User: How can a small helical binder grip a site made mostly of loops, where tyrosines sit among charged and polar side chains? The target is a PEGA domain-containing protein from Bacteroidota.

Target sequence: MKKQYLLIWLLCLPLLSLAQQKEGRLQLSYAFTGIKEGYNHQEKVDLYLNDKLIYSGPAAAMDEKRAMDVSLPPGTWELRLESWEWYDEQWEAQTVANGYNIDAVWTSTIKVKKKKKLKIDLEFDIAQNEIREL

Starting binder: QRPLDLEEVDPSLAGRIEDLAAIAKRSGGKLTPQQQKVLARFQEKARQEGFLFNTEDLFEQAASPQ

Computed backbone of the complex, before any changes:
């Protein structure tokens, strides 16, 4: 009976629409200031969402401003951005514990809305050991 | 023994040592055990390039009250 299959198909359409929720966008930029002579190493960042790695940026010199653009599901999320420096043939977390002048670890709670863009601009001030949202 | 010249050893090492000196200045002249291991790694690198240094003297020079 074809009416039975048509009815089932009509019931599935709304479920498929609900499952295809539009994501939000995070545009995050960061730059370092207070860089010492001889200190402009290769740097990269790792971005975590609720402690899960979701983005690993390309290596570039610290004096270059960088940005990322990431699609995220709607919700409230805990972000953590970690900076890593290339030194002595290895990547090292850029932290005071590892002998750097800055703890280059930024955390924030964000709310991602469907079809909306969230823009965050960060300054890592090495000389002051301070991270500022601009 | 010649005076320590971190720029002659490694300009990048000079920056790392200056960072440790700034950390030590903020902590009253002390480094944590992990930071001491980092310093020891830098001392070994400097030694391999022919320099010997007293870290107390180095930190005093780098952490000058300017």
């Amino acid at each position: 009976m074809k009416k039975q299959y048509l009815l089932i198909w009509l019931l599935c359409l709304p479920l498929l629409s609900l499952a295809q929720q539009k994501e939000g966008r995070l545009q995050l930029s960061y730059a370092f200031t207070g860089i010492k002579e001889g200190y402009n190493h290769q740097e990269k960042v790792d971005l975590y969402l609720n402690d899960k790695l979701i983005y690993s940026g390309p290596a570039a010199a610290m004096d270059e401003k960088r940005a990322m653009d990431v699609s995220l599901p709607p919700g409230t999320w805990e972000l953590r951005l970690e900076s890593w420096e290339w030194y002595d043939e290895q990547w090292e977390a850029q932290t005071v514990a590892n002998g750097y002048n800055i703890d280059a670890v930024w955390t924030s709670t964000i709310k991602v809305k469907k079809k909306k863009k969230l823009k965050i601009d960060l300054e890592f001030d090495i000389a002051q050991n301070e991270i500022r949202e601009l | 023994q010649r005076p320590l010249d971190l720029e002659e050893v490694d300009p990048s090492l000079a920056g790392r040592i200056e960072d440790l000196a700034a950390i030590a200045k903020r902590s009253g002249g002390k480094l944590t055990p992990q930071q001491q291991k980092v310093l020891a790694r830098f001392q070994e690198k400097a030694r391999q390039e022919g320099f010997l240094f007293n870290t107390e003297d180095l930190f005093e020079q780098a952490a000058s009250p300017q």

Advisor: It needs to cover nonpolar surface while supplying partners for the polar groups it buries. All structures and outcomes here are computed, and none has been tested experimentally. Each design is compared with the parent, the best binder so far.

User: Take binder leucine 20 to glutamine, arginine 41 to lysine and lysine 45 to isoleucine. Leu20 touches target Gly99, while Arg41 and Lys45 form salt bridges with target Glu92 and Asp88. Is binding increased, decreased or unchanged?

Advisor: Sharply decreased, in the prediction, with no reliable pose. Lost charge pairing may contribute, but the replacements cannot be separated.

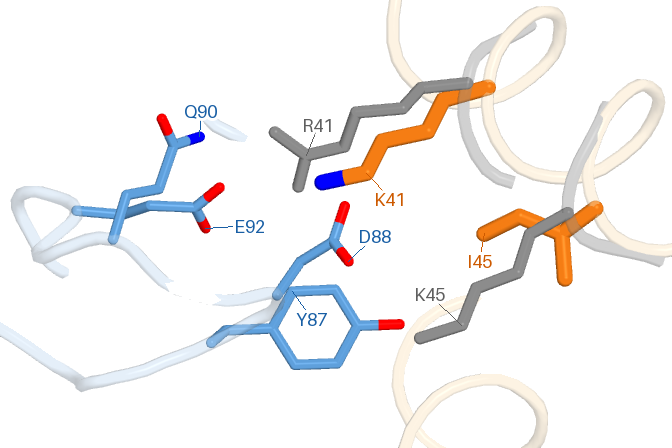
Arginine 41 to lysine and lysine 45 to isoleucine, overlaid on the parent's pose near Asp88 and Glu92, with old side chains gray, new ones orange and target residues blue. The close-ups each come from a single predicted structure, whose polar contacts are dashed; only those that persist from model to model count as bonds in the text.

User: Would you keep arginine 26 to leucine with valine 38 to leucine? Arg26 hydrogen-bonds to target Asn101, and Val38 rests against target Asn98.

Advisor: Drop them; predicted binding suffers badly, and the pose is uncertain. Leucine cannot supply that hydrogen bond, and it might crowd Asn98.

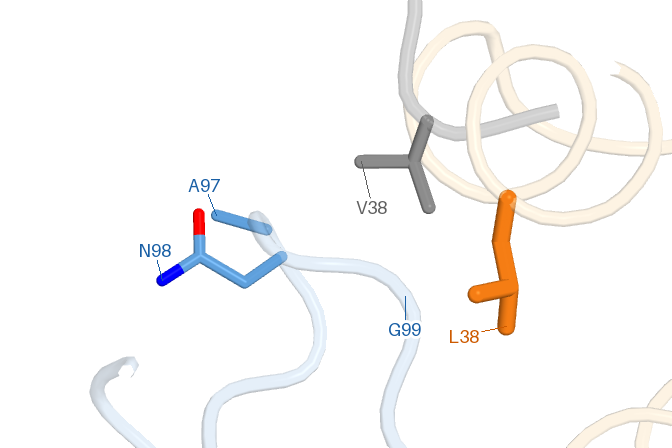
Valine 38 to leucine beside target Asn98.

User: Could leucine 13 to arginine, arginine 26 to methionine and glutamine 34 to tyrosine tighten the hold? Leu13 grazes target Tyr87, Arg26 bonds to Asn101, and Gln34 touches Ala97 and hydrogen-bonds to Asn98.

Advisor: No, the modelled hold is far looser, without a trustworthy pose. Both asparagines may lose their partners.

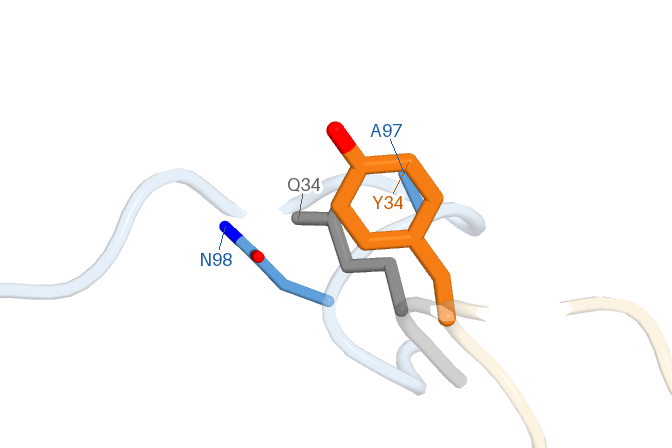
Glutamine 34 to tyrosine near target Ala97 and Asn98.

User: How would you classify leucine 13 to arginine alone, at that glancing contact with target Tyr87?

Advisor: Predicted binding increases, making this the parent. Arginine also just brushes Tyr87, so contacts don't explain the gain. The previous loss probably involved position 26, 34 or both.

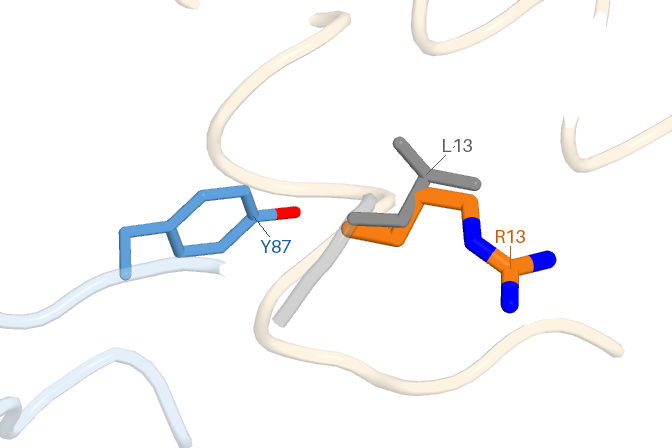
Leucine 13 to arginine beside target Tyr87.

User: Keep or drop isoleucine 23 to valine with glutamine 61 to arginine? Ile23 lies against target Val96 and Gly99; Gln61 has no lasting contact.

Advisor: Drop them; expected binding falls steeply, and no convincing pose emerges. Valine may be too short to cover this patch.

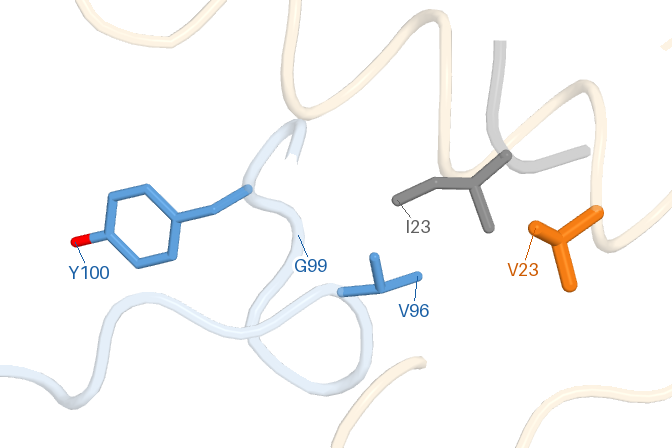
Isoleucine 23 to valine near target Val96 and Gly99.

User: Could isoleucine 23 to valine grip better alongside serine 64 to alanine? Ser64 sits in a loop without steady target contact.

Advisor: No, the computed grip is much looser. Val23 touches Val96 but misses Gly99. Both designs containing it fare poorly, suggesting the missing carbon matters, though neither isolates it.

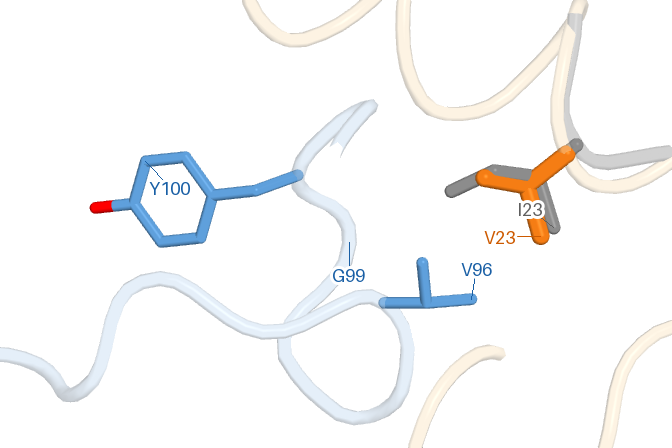
Isoleucine 23 to valine beside target Val96, Gly99 and Tyr100.

User: Classify proline 11 to leucine, leucine 20 to phenylalanine and phenylalanine 42 to methionine. The originals touch target Gly38, Gly99 and Tyr87, respectively.

Advisor: Predicted binding is greatly decreased, with no dependable pose. A ring might crowd Gly99, but any of the three could be responsible.

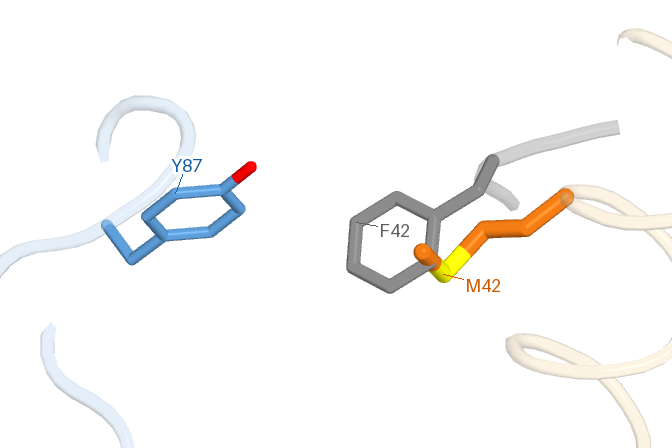
Phenylalanine 42 to methionine, overlaid on the parent's pose beside target Tyr87.

User: Would you keep arginine 13 to leucine, lysine 37 to alanine and leucine 52 to serine? Arg13 skims target Tyr87; the others make no steady contact.

Advisor: Keep them; predicted binding improves, giving a new parent. The restored Leu13 skims Tyr87, and Ala37 and Ser52 remain off the interface, so the gain is unexplained. Arginine is evidently dispensable at 13.

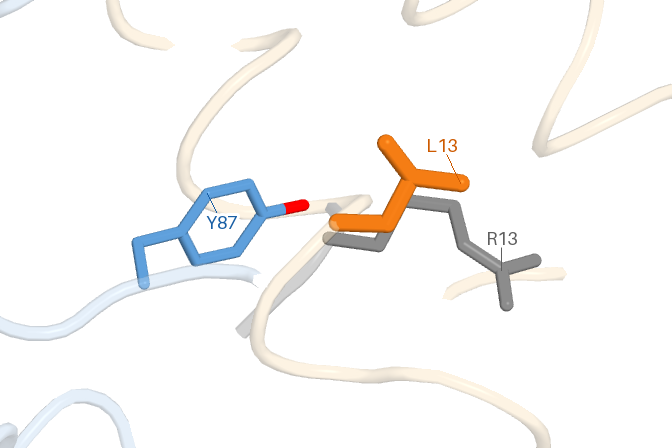
Arginine 13 to leucine beside target Tyr87.

User: Could arginine 16 to asparagine, arginine 41 to leucine and lysine 45 to leucine tighten the hold? Arg16 lies against target Tyr39, Tyr87 and Tyr100, pairs with Glu92, and hydrogen-bonds to Tyr100 and the Asn98 backbone. Arg41 now pairs with Asp88 and Glu92, and Lys45 with Asp88.

Advisor: No, a far looser hold is expected, with no credible pose. Removing three positive charges probably leaves the target's acidic patch without partners.

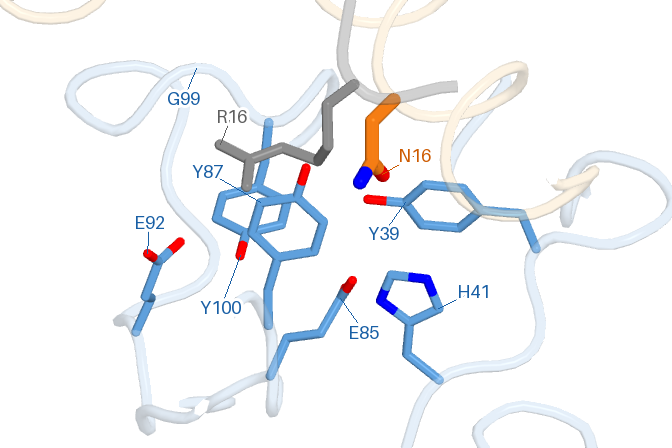
Arginine 16 to asparagine, overlaid on the parent's pose among target Tyr39, Tyr87, Glu92 and Tyr100.

User: Does arginine 41 to valine alone, at those bridges to target Asp88 and Glu92, increase or decrease binding?

Advisor: It sharply decreases predicted binding and leaves the pose unresolved. Lost salt bridges likely contribute, as may valine's poor fit in helices.

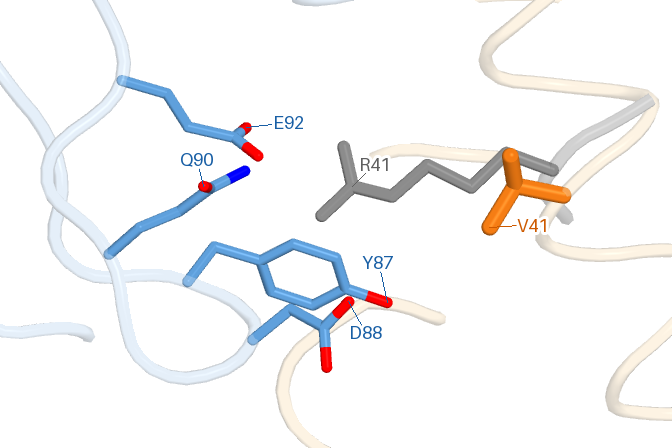
Arginine 41 to valine, overlaid on the parent's pose near target Asp88 and Glu92.

User: Keep or drop phenylalanine 42 to leucine with leucine 58 to phenylalanine? Phe42 rests on target Tyr87; Leu58 has no stable contact.

Advisor: Keep them; modelled binding improves, and this becomes the parent. Leu42 still meets Tyr87, so that contact needs no ring. Phe58 stays off the interface, and either replacement could account for the gain.

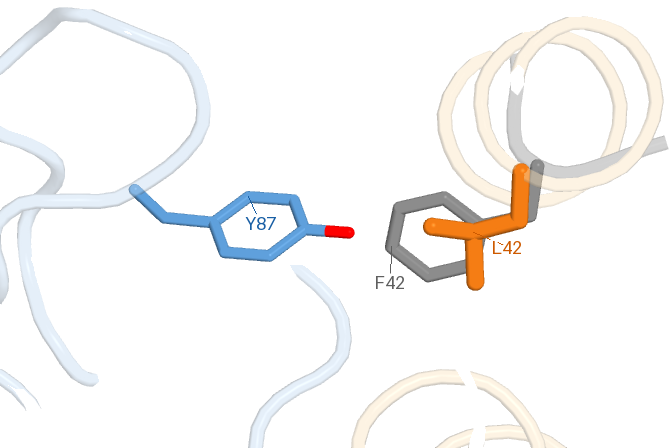
Phenylalanine 42 to leucine beside target Tyr87.

User: Could serine 12 to phenylalanine, leucine 13 to aspartate and arginine 16 to methionine strengthen the grip? Ser12 touches target Tyr39 and hydrogen-bonds to His41, Leu13 grazes Tyr87, and Arg16 links the tyrosines, Glu92 and Asn98.

Advisor: No, the predicted grip is much weaker, and the placement unreliable. Methionine cannot reproduce arginine's polar network, though crowding at 12 or negative charge at 13 could also hurt.

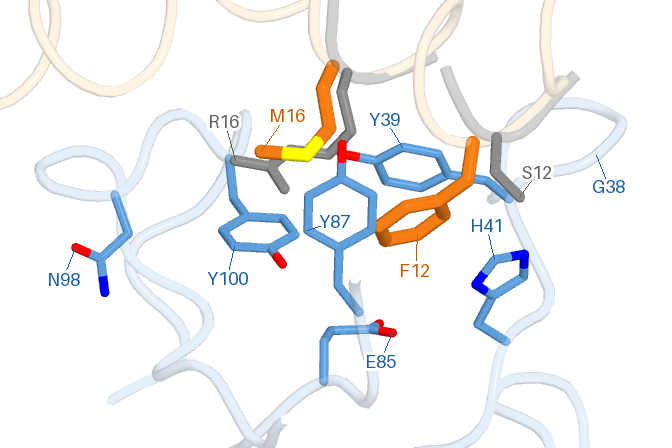
Arginine 16 to methionine and serine 12 to phenylalanine near target Tyr39, His41 and Tyr100.

User: Classify leucine 20 to phenylalanine, glutamine 35 to lysine and arginine 41 to tyrosine. Leu20 now only brushes target Gly99, Gln35 touches Ala97 and hydrogen-bonds to the Val96 backbone, and Arg41 bridges Asp88 and Glu92.

Advisor: Computed binding is greatly decreased, with no settled pose. Losing the charge at 41 is one plausible cause among several.

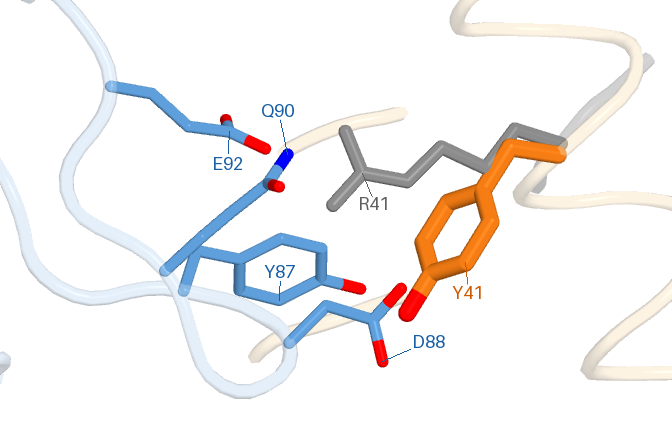
Arginine 41 to tyrosine, overlaid on the parent's pose near target Asp88 and Glu92.

User: Would you keep leucine 13 to methionine, isoleucine 23 to leucine and arginine 26 to tyrosine? Leu13 skims target Tyr87, Ile23 covers Val96 and Gly99, and Arg26 hydrogen-bonds to Asn101, including its backbone.

Advisor: Drop them; predicted binding suffers heavily. Met13 and Leu23 preserve their contacts, but Tyr26 makes no steady contact, so it is the main suspect. Elsewhere, binder Leu20 settles against Gly99, while Glu18 and Arg41 lose packing on target Lys36 and Asp88.

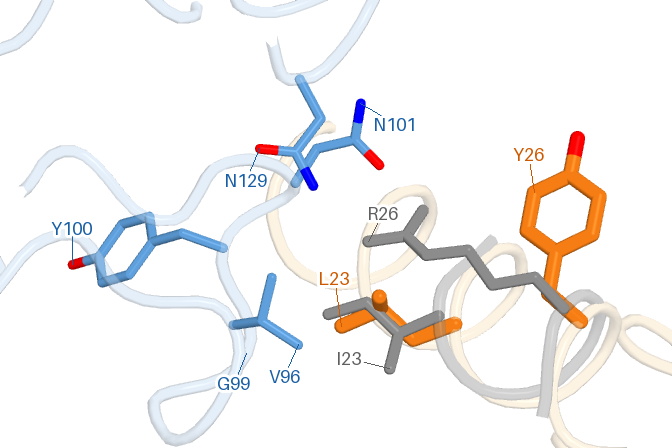
Isoleucine 23 to leucine and arginine 26 to tyrosine near target Val96, Gly99 and Asn101.

User: Could alanine 22 to tyrosine tighten the hold? Ala22 scarcely reaches target Asn101.

Advisor: No, the expected hold is looser. Tyr22 presses against Asn101 and binder Leu20 against Gly99, but Arg41 loses its packing on Asp88. The bulky ring may shift how the binder sits.

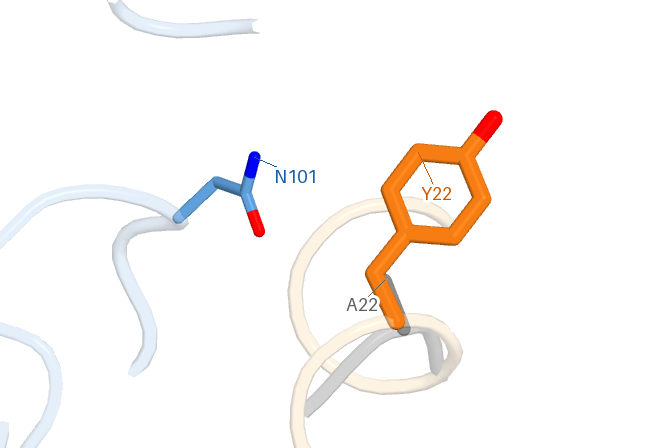
Alanine 22 to tyrosine beside target Asn101.

User: Classify glutamate 18 to aspartate with arginine 41 to alanine. Glu18 lies against target Lys36; Arg41 bridges Asp88 and Glu92.

Advisor: Predicted binding is decreased. Asp18 gains a salt bridge to Lys36, but Ala41 loses hold of the target, and binder Lys45 stops packing on Asp88. The new bridge, or alanine's suitability for helices, may explain why the loss is milder than with valine.

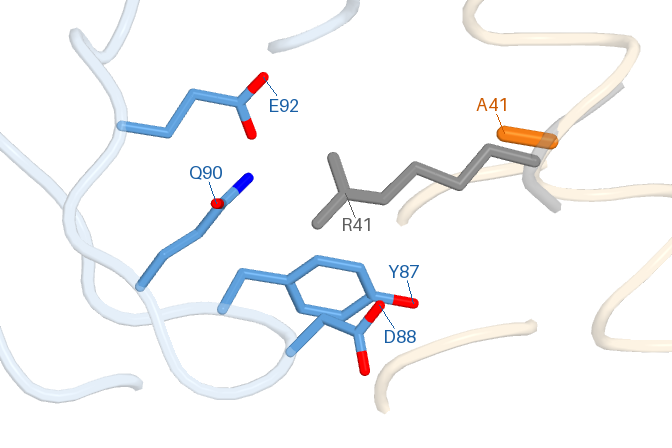
Arginine 41 to alanine near target Asp88 and Glu92.

User: Which design is best overall?

Advisor: The one carrying lysine 37 to alanine, phenylalanine 42 to leucine, leucine 52 to serine and leucine 58 to phenylalanine. It is predicted to bind far better than the start, with a confidently modelled interface.

Final binder: QRPLDLEEVDPSLAGRIEDLAAIAKRSGGKLTPQQQAVLARLQEKARQEGFSFNTEDFFEQAASPQ

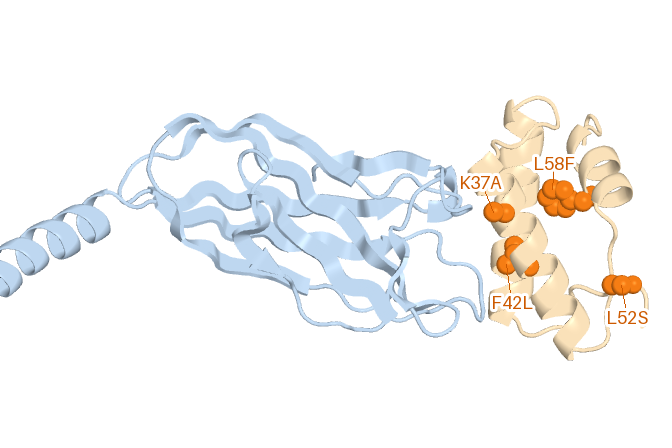
The final complex, with the target pale blue, the binder pale orange and side chains that differ from the start as orange spheres.

User: What does this target want from a binder?

Advisor: The predictions favor positive charge facing target Asp88 and Glu92, supplied by binder Arg41, Lys45 and Arg16, which also nestles among the tyrosines. They favor hydrogen bonds from binder Ser12, Arg26, Gln34 and Gln35 to His41, Asn101, Asn98 and the Val96 backbone, with Asp19 opposite target Lys36. Aliphatic side chains suit the rest: Ile23 over target Val96 and Gly99, Val38 against Asn98, and Leu42 against Tyr87.

They disfavor uncharged replacements at 16, 26 and 41, shortening 23, and rings at 20 or 22. Of these warnings, only those at 22 and 41 rest on single replacements.